# Variants of a minibinder against a DUF2795 domain-containing protein

The target is a DUF2795 domain-containing protein from Intrasporangiaceae.

Target sequence: MTAPTTSPAHHDGQSPPAWADDLATYLGPTAFPAAHDHLAATLIQRHAPSHLLWLLATAPRHREFQSLDELVAQIGRSTTVPPGALEPS

Starting binder sequence: SREETERFIRRILSGYSKKDLRRLKRVVEAKLEESDRTGGKTASPEDIEYLKIALKVIEELLNQ

In silico complex, binder last:
């Protein structure tokens, strides 16, 4: 039913950060909704690279995230420094 | 790499409050109990080992 449809002219076309795609690899839709601690345990269990655990640690510890998009947005707020200013992994 | 994984987990979890550590401990314990009940059929040995490392670190931090 649903086809992948992209409209480059109307898409907010900045490329997503690579870490967002990496998070999607380890935190599929079945991981949500989840609190910070559940997400941390999932990343540990799935052997996620260390930089994903660091990124998760920047997200608010006291809230529940309803979706990966919400988590990515919260982490993005914490990491909106200029490119190349992010901590090397 | 097991020692590197433990050191890394410890560094991240050292920033957690004891309240957050207790919450994480319950989640990790639940995952380990599920694996034990299924005889390891629902989790790989590597998954189980990582969860045990995390539990060890959490318990050490809670005892400090």

All structures and binding effects described here are computed predictions, not measurements.

## 1. V27->S and D47->F

Binder V27 (helix 2) becomes serine and D47 (helix 3) becomes phenylalanine. Neither has assignable contacts, because the starting design cannot be placed reliably on the target. In this variant, predicted binding is weaker. Its placement is also uncertain, so contacts offer no explanation. The starting sequence remains the working design.

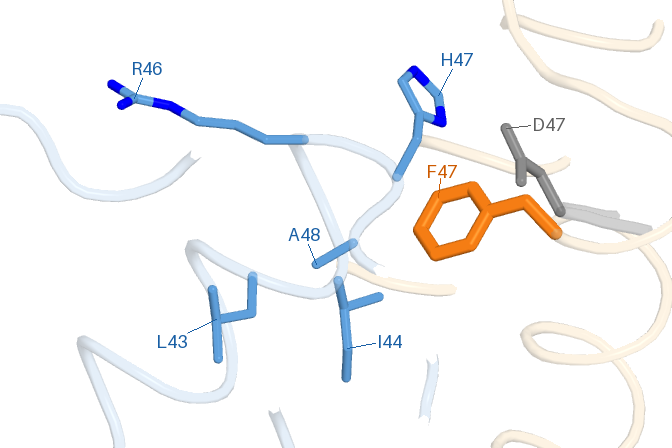
D47->F near target I44, R46 and H47, with the old binder laid onto the new pose, the old side chain gray, the new one orange and target residues blue. Each close-up shows one of several predicted models, with close polar atoms joined by dashes; only those that persist from model to model count as bonds in the text.

## 2. V27->I

Binder V27, still without defined partners, gains one carbon. With V27->I engineered in, the target is expected to find the binder a looser partner. No dependable pose emerges to show why, and valine stays.

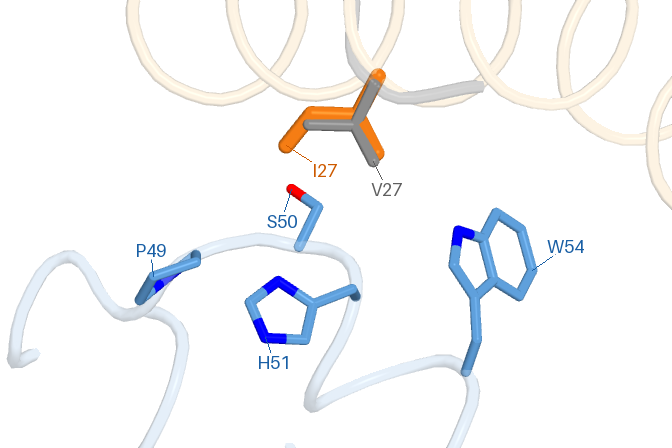
V27->I near target P49, S50, H51 and W54, with the old binder laid onto the new pose.

## 3. L24->I

Binder L24 in helix 2, also without assignable contacts, becomes its isomer. With L24->I in place, the binder is predicted to outbind the working design by a wide margin. The complex now has a defined pose, with I24 against target D37. Branching nearer the backbone may fit this target helix better. The mutation is carried forward.

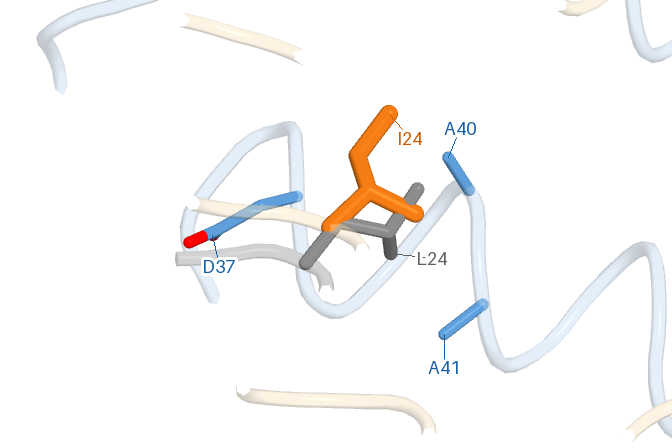
L24->I beside target D37, A40 and A41.

## 4. I12->M and V28->E

Binder I12 (helix 1) rests on target L53 and W54, while binder V28 (helix 2) grazes target A41. Once I12->M and V28->E are introduced, binding is expected to fall sharply. The pose becomes unreliable. A flexible methionine may pack less firmly, or glutamate may be unwelcome beside a nonpolar surface, but the effects cannot be separated. Neither is kept.

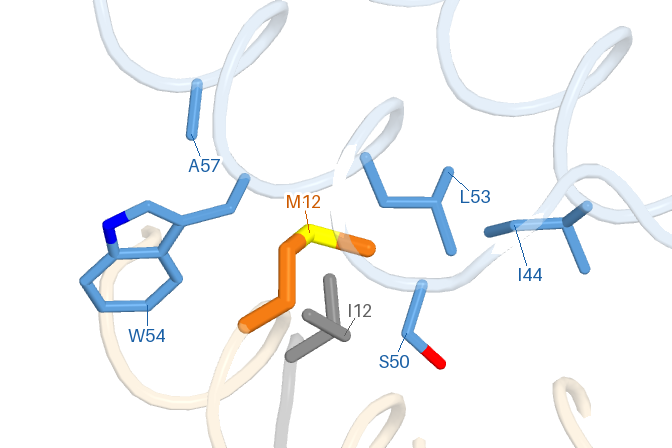
I12->M among target I44, S50, L53, W54 and A57.

## 5. I9->L and S35->A

Binder I9 (helix 1) only brushes target I44, and binder S35 (helix 2) has no lasting target contact. The computed verdict on I9->L with S35->A is improved binding. L9 settles against target I44, which binder A54 no longer presses on. Binder I12 gains target S50, and binder I24 gains target A40. Better nonpolar packing is plausible, as is helix stabilization by alanine, so neither mutation takes sole credit. Both join the working design.

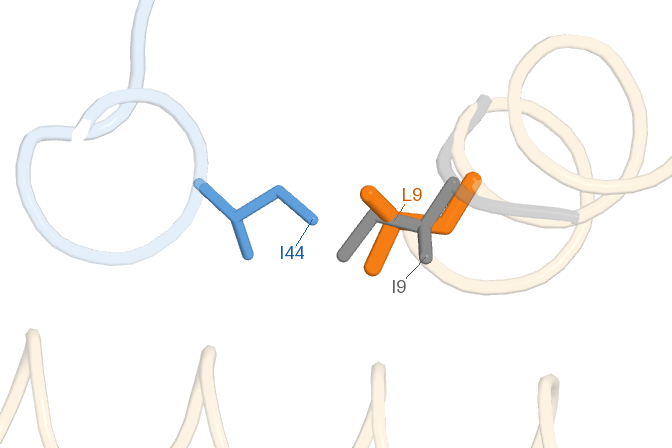
I9->L beside target I44.

## 6. D20->S

Binder D20 in helix 2 lies against target R61 and forms a salt bridge with it. For D20->S, the predicted result is a gain. The pose shifts, and S20 contacts and hydrogen-bonds to target D37. Binder F8 and R11 reach target W54, and binder I12 gains a backbone hydrogen bond to R61. Binder I12, Y16 and I24 give up packing with target S50, A57 and A40, respectively. Removing a negative charge probably eases the approach to acidic D37, outweighing the lost salt bridge. Serine is retained.

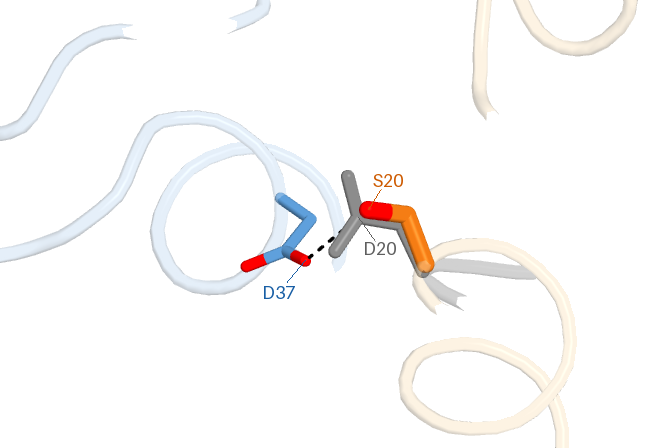
D20->S beside target D37, with the old binder laid onto the new pose.

## 7. R11->M

Binder R11 in helix 1 lies against target W54. In the R11->M variant, modelled binding is about as strong as in the working design. Methionine only skims W54, suggesting that close packing here contributes little. Arginine stays.

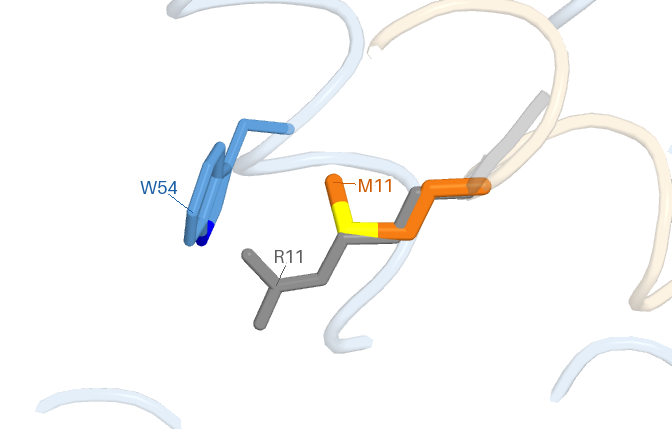
R11->M beside target W54.

## 8. Y50->N

Binder Y50 in helix 3 packs against target I44 and H47. If Y50->N is introduced, the target is predicted to find the binder a much looser partner. Asparagine makes only glancing contact with target I44 through H47, and the pose shifts. Binder R11 loses its packing with target W54, while target D37 loses both its packing with binder Y16 and its hydrogen bond to binder S20. The short amide probably cannot replace the ring's broad surface. Tyrosine stays.

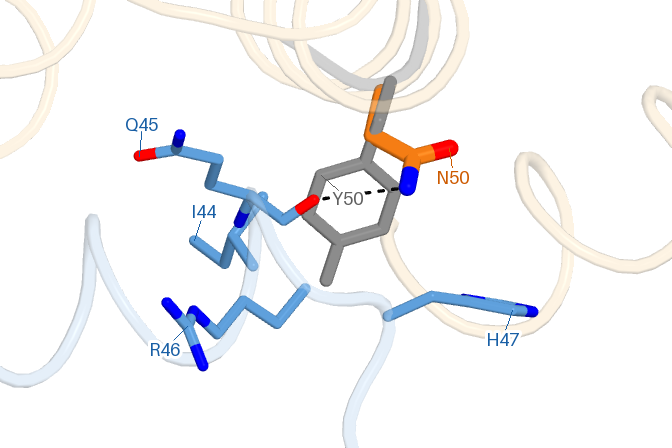
Y50->N near target I44, Q45, R46 and H47, with the old binder laid onto the new pose.

## 9. L9->E

In the working design's current pose, binder L9 lightly touches target L53. With L9->E in place, the binder is predicted to fall far short of that design. No reliable pose remains. A charge may be poorly tolerated near this nonpolar patch, or may disturb the binder's own packing. Leucine stays.

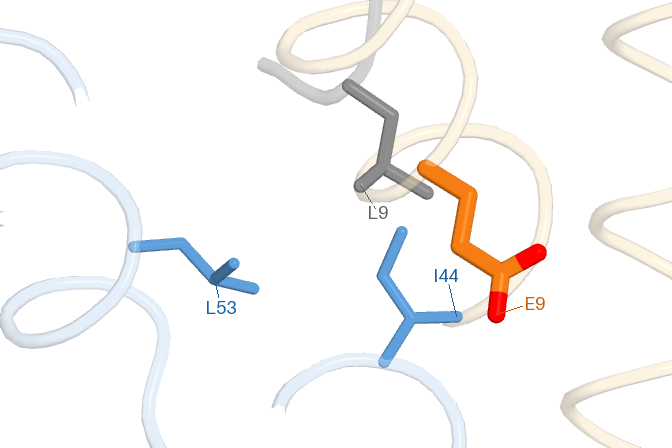
L9->E near target I44 and L53.

## 10. I24->H and V27->T

In helix 2, binder I24 contacts target D37 and A41, and binder V27 contacts target A41 and Q45. Once I24->H and V27->T are combined, binding is expected to decrease greatly. The binder can no longer be placed with confidence. Both mutations add polarity around A41, a possible cause that cannot be assigned to either alone. Both are dropped.

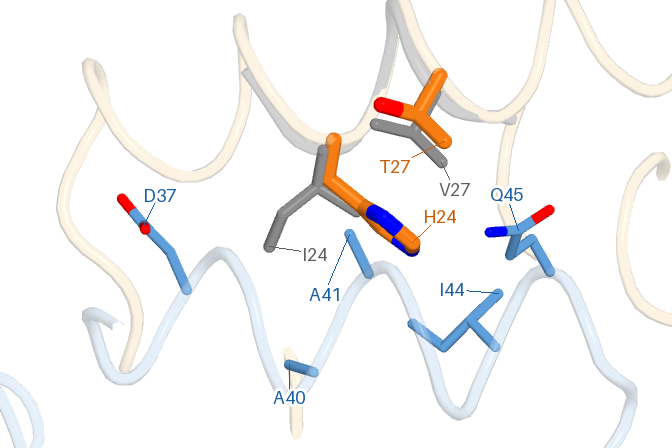
I24->H and V27->T near target D37, A41 and Q45, with the variant laid onto the earlier design's pose.

## 11. R23->K

Binder R23 in helix 2 leans on target D37 and forms a salt bridge with it. The computed verdict on R23->K is essentially unchanged binding. Lysine scarcely reaches D37, so the bridge seems dispensable, at least while a positive charge remains nearby. The working design keeps arginine.

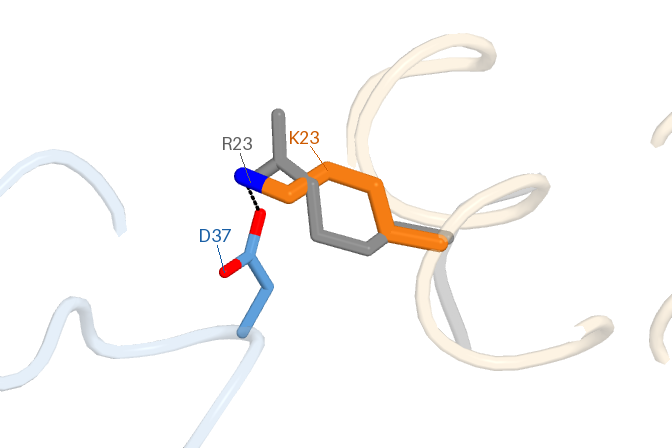
R23->K beside target D37.

## 12. I24->F

Binder I24, seated against target D37 and A41, becomes aromatic. The prediction for I24->F is a large loss. The variant has no dependable pose. The ring may be too bulky, and since leucine also fares much worse, the site seems to select for shape beyond hydrophobicity. Isoleucine stays.

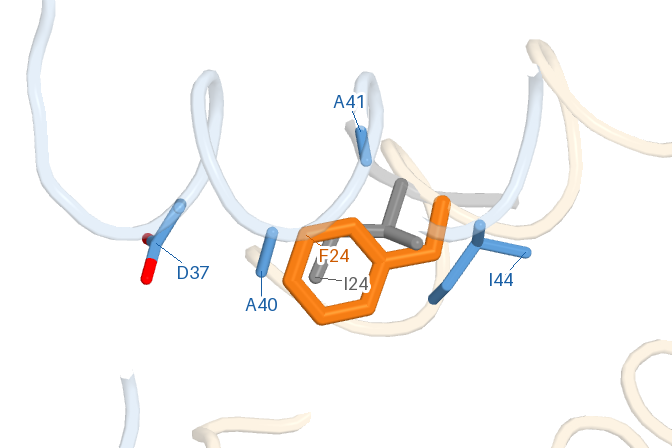
I24->F near target D37, A40, A41 and I44.

## 13. G15->N

Binder G15 in helix 1 makes faint contact with target R61. In the G15->N variant, predicted binding is far weaker than in the working design. Asparagine grazes target W54 and R61 in a shifted pose. Binder Y16 trades target D37 for A57, and binder V27 and K31 gain target H38 and A41, respectively. Binder F8 leaves W54, and binder I12 loses its backbone hydrogen bond to R61. Glycine may permit a close approach or backbone turn that asparagine disturbs, and it is retained.

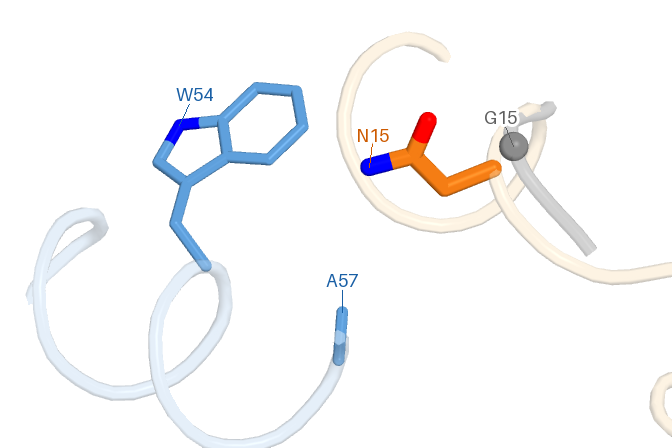
G15->N near target W54 and A57, with the old binder laid onto the new pose.

## 14. Y50->Q

Binder Y50, resting on target I44 and H47, becomes glutamine. With Y50->Q built in, the binder is expected to be a looser partner. Glutamine keeps both contacts and hydrogen-bonds to the I44 backbone, but the pose moves. Binder L9 and I12 gain packing with target I44 and S50, respectively, and binder R23 hydrogen-bonds to target H62. The links from binder F8, I12 and Y16 to target W54, R61 and D37 are lost, as in step 13. Glutamine's longer reach may explain why it costs less than asparagine, yet neither amide holds the pose. Tyrosine stays.

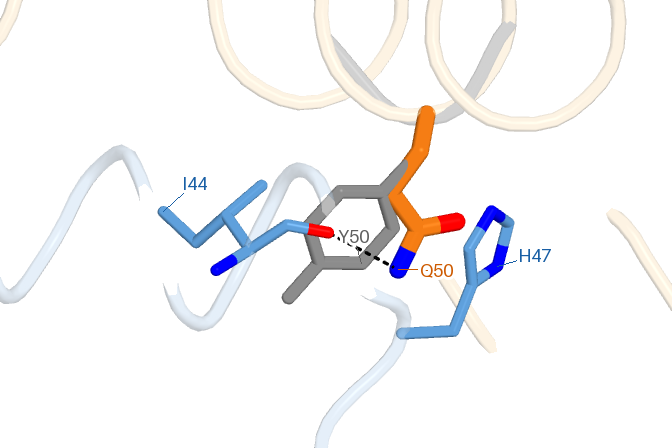
Y50->Q beside target I44 and H47, with the old binder laid onto the new pose.

## 15. R11->F and A54->M

Binder R11 contacts target W54, and binder A54 (helix 3) just reaches target I44. With R11->F and A54->M in place, the binder is predicted to underperform the working design badly. F11 and M54 pack against those respective partners, but binder F8 and I12 lose target L53, and binder Y16 loses target A40. Added bulk at either site may prop the surfaces apart. Neither mutation is kept.

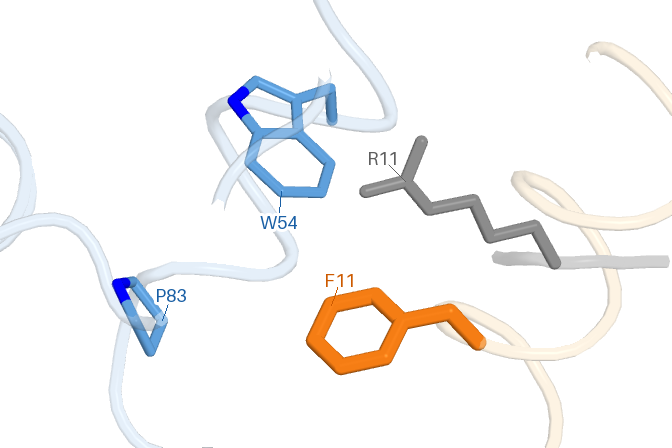
R11->F near target W54 and P83.

## 16. I12->F

Binder I12 sits on target L53 and W54 and makes a backbone hydrogen bond to target R61. Once I12->F is introduced, binding is expected to stay about level with the working design. Phenylalanine preserves that bond and the L53 contact, exchanging W54 for target A40 and A57. One set of nonpolar contacts seems to compensate for the other. Isoleucine stays.

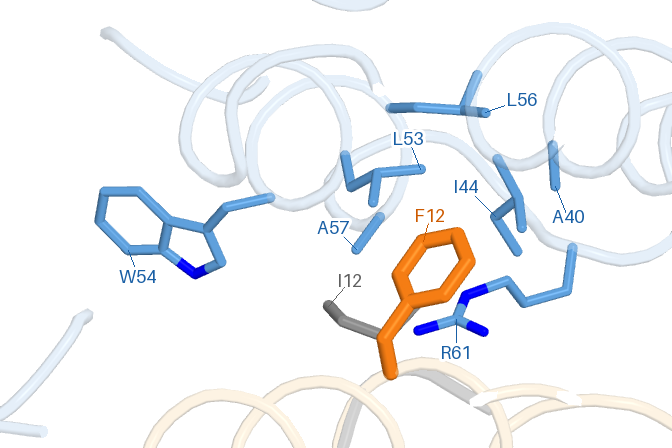
I12->F among target A40, L53, W54, A57 and R61.

## The resulting design and the target's preferences

The best design is that of step 6, carrying I9->L, D20->S, L24->I and S35->A. It has a confidently modelled interface and is predicted to bind far better than the starting design.

Final binder sequence: SREETERFLRRILSGYSKKSLRRIKRVVEAKLEEADRTGGKTASPEDIEYLKIALKVIEELLNQ

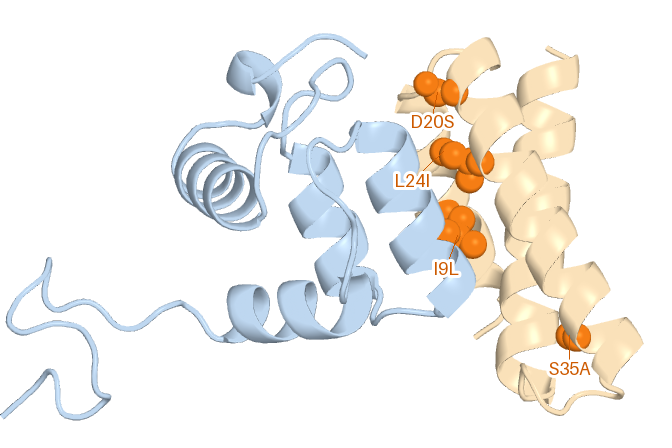
The whole final complex, with the target pale blue, the binder pale orange and side chains that differ from the start as orange spheres.

The predictions favor nonpolar packing from all three binder helices. Binder F8 and I12 cover target L53 and W54, with phenylalanine also tolerated at position 12. Compact, branched I24 and V27 follow the target helix through its D37, A41 and Q45. Binder Y50 and L51 meet target I44, and at position 50 the aromatic ring is preferred to either amide.

Around target D37, the predictions favor a small neutral hydrogen-bond donor at binder position 20, with arginine or lysine equally acceptable at 23. Binder Y16 and D47 add hydrogen bonds to target H36 and H47, respectively, although neither is varied alone.

In the binder, the predictions argue against acidic residues at 9 and 20, leucine or phenylalanine at 24, isoleucine at 27, and asparagine in place of G15. Added polarity at 24 and 27, phenylalanine at 11 with methionine at 54, and methionine at 12 with glutamate at 28 are also disfavored, though the evidence applies only to each pair.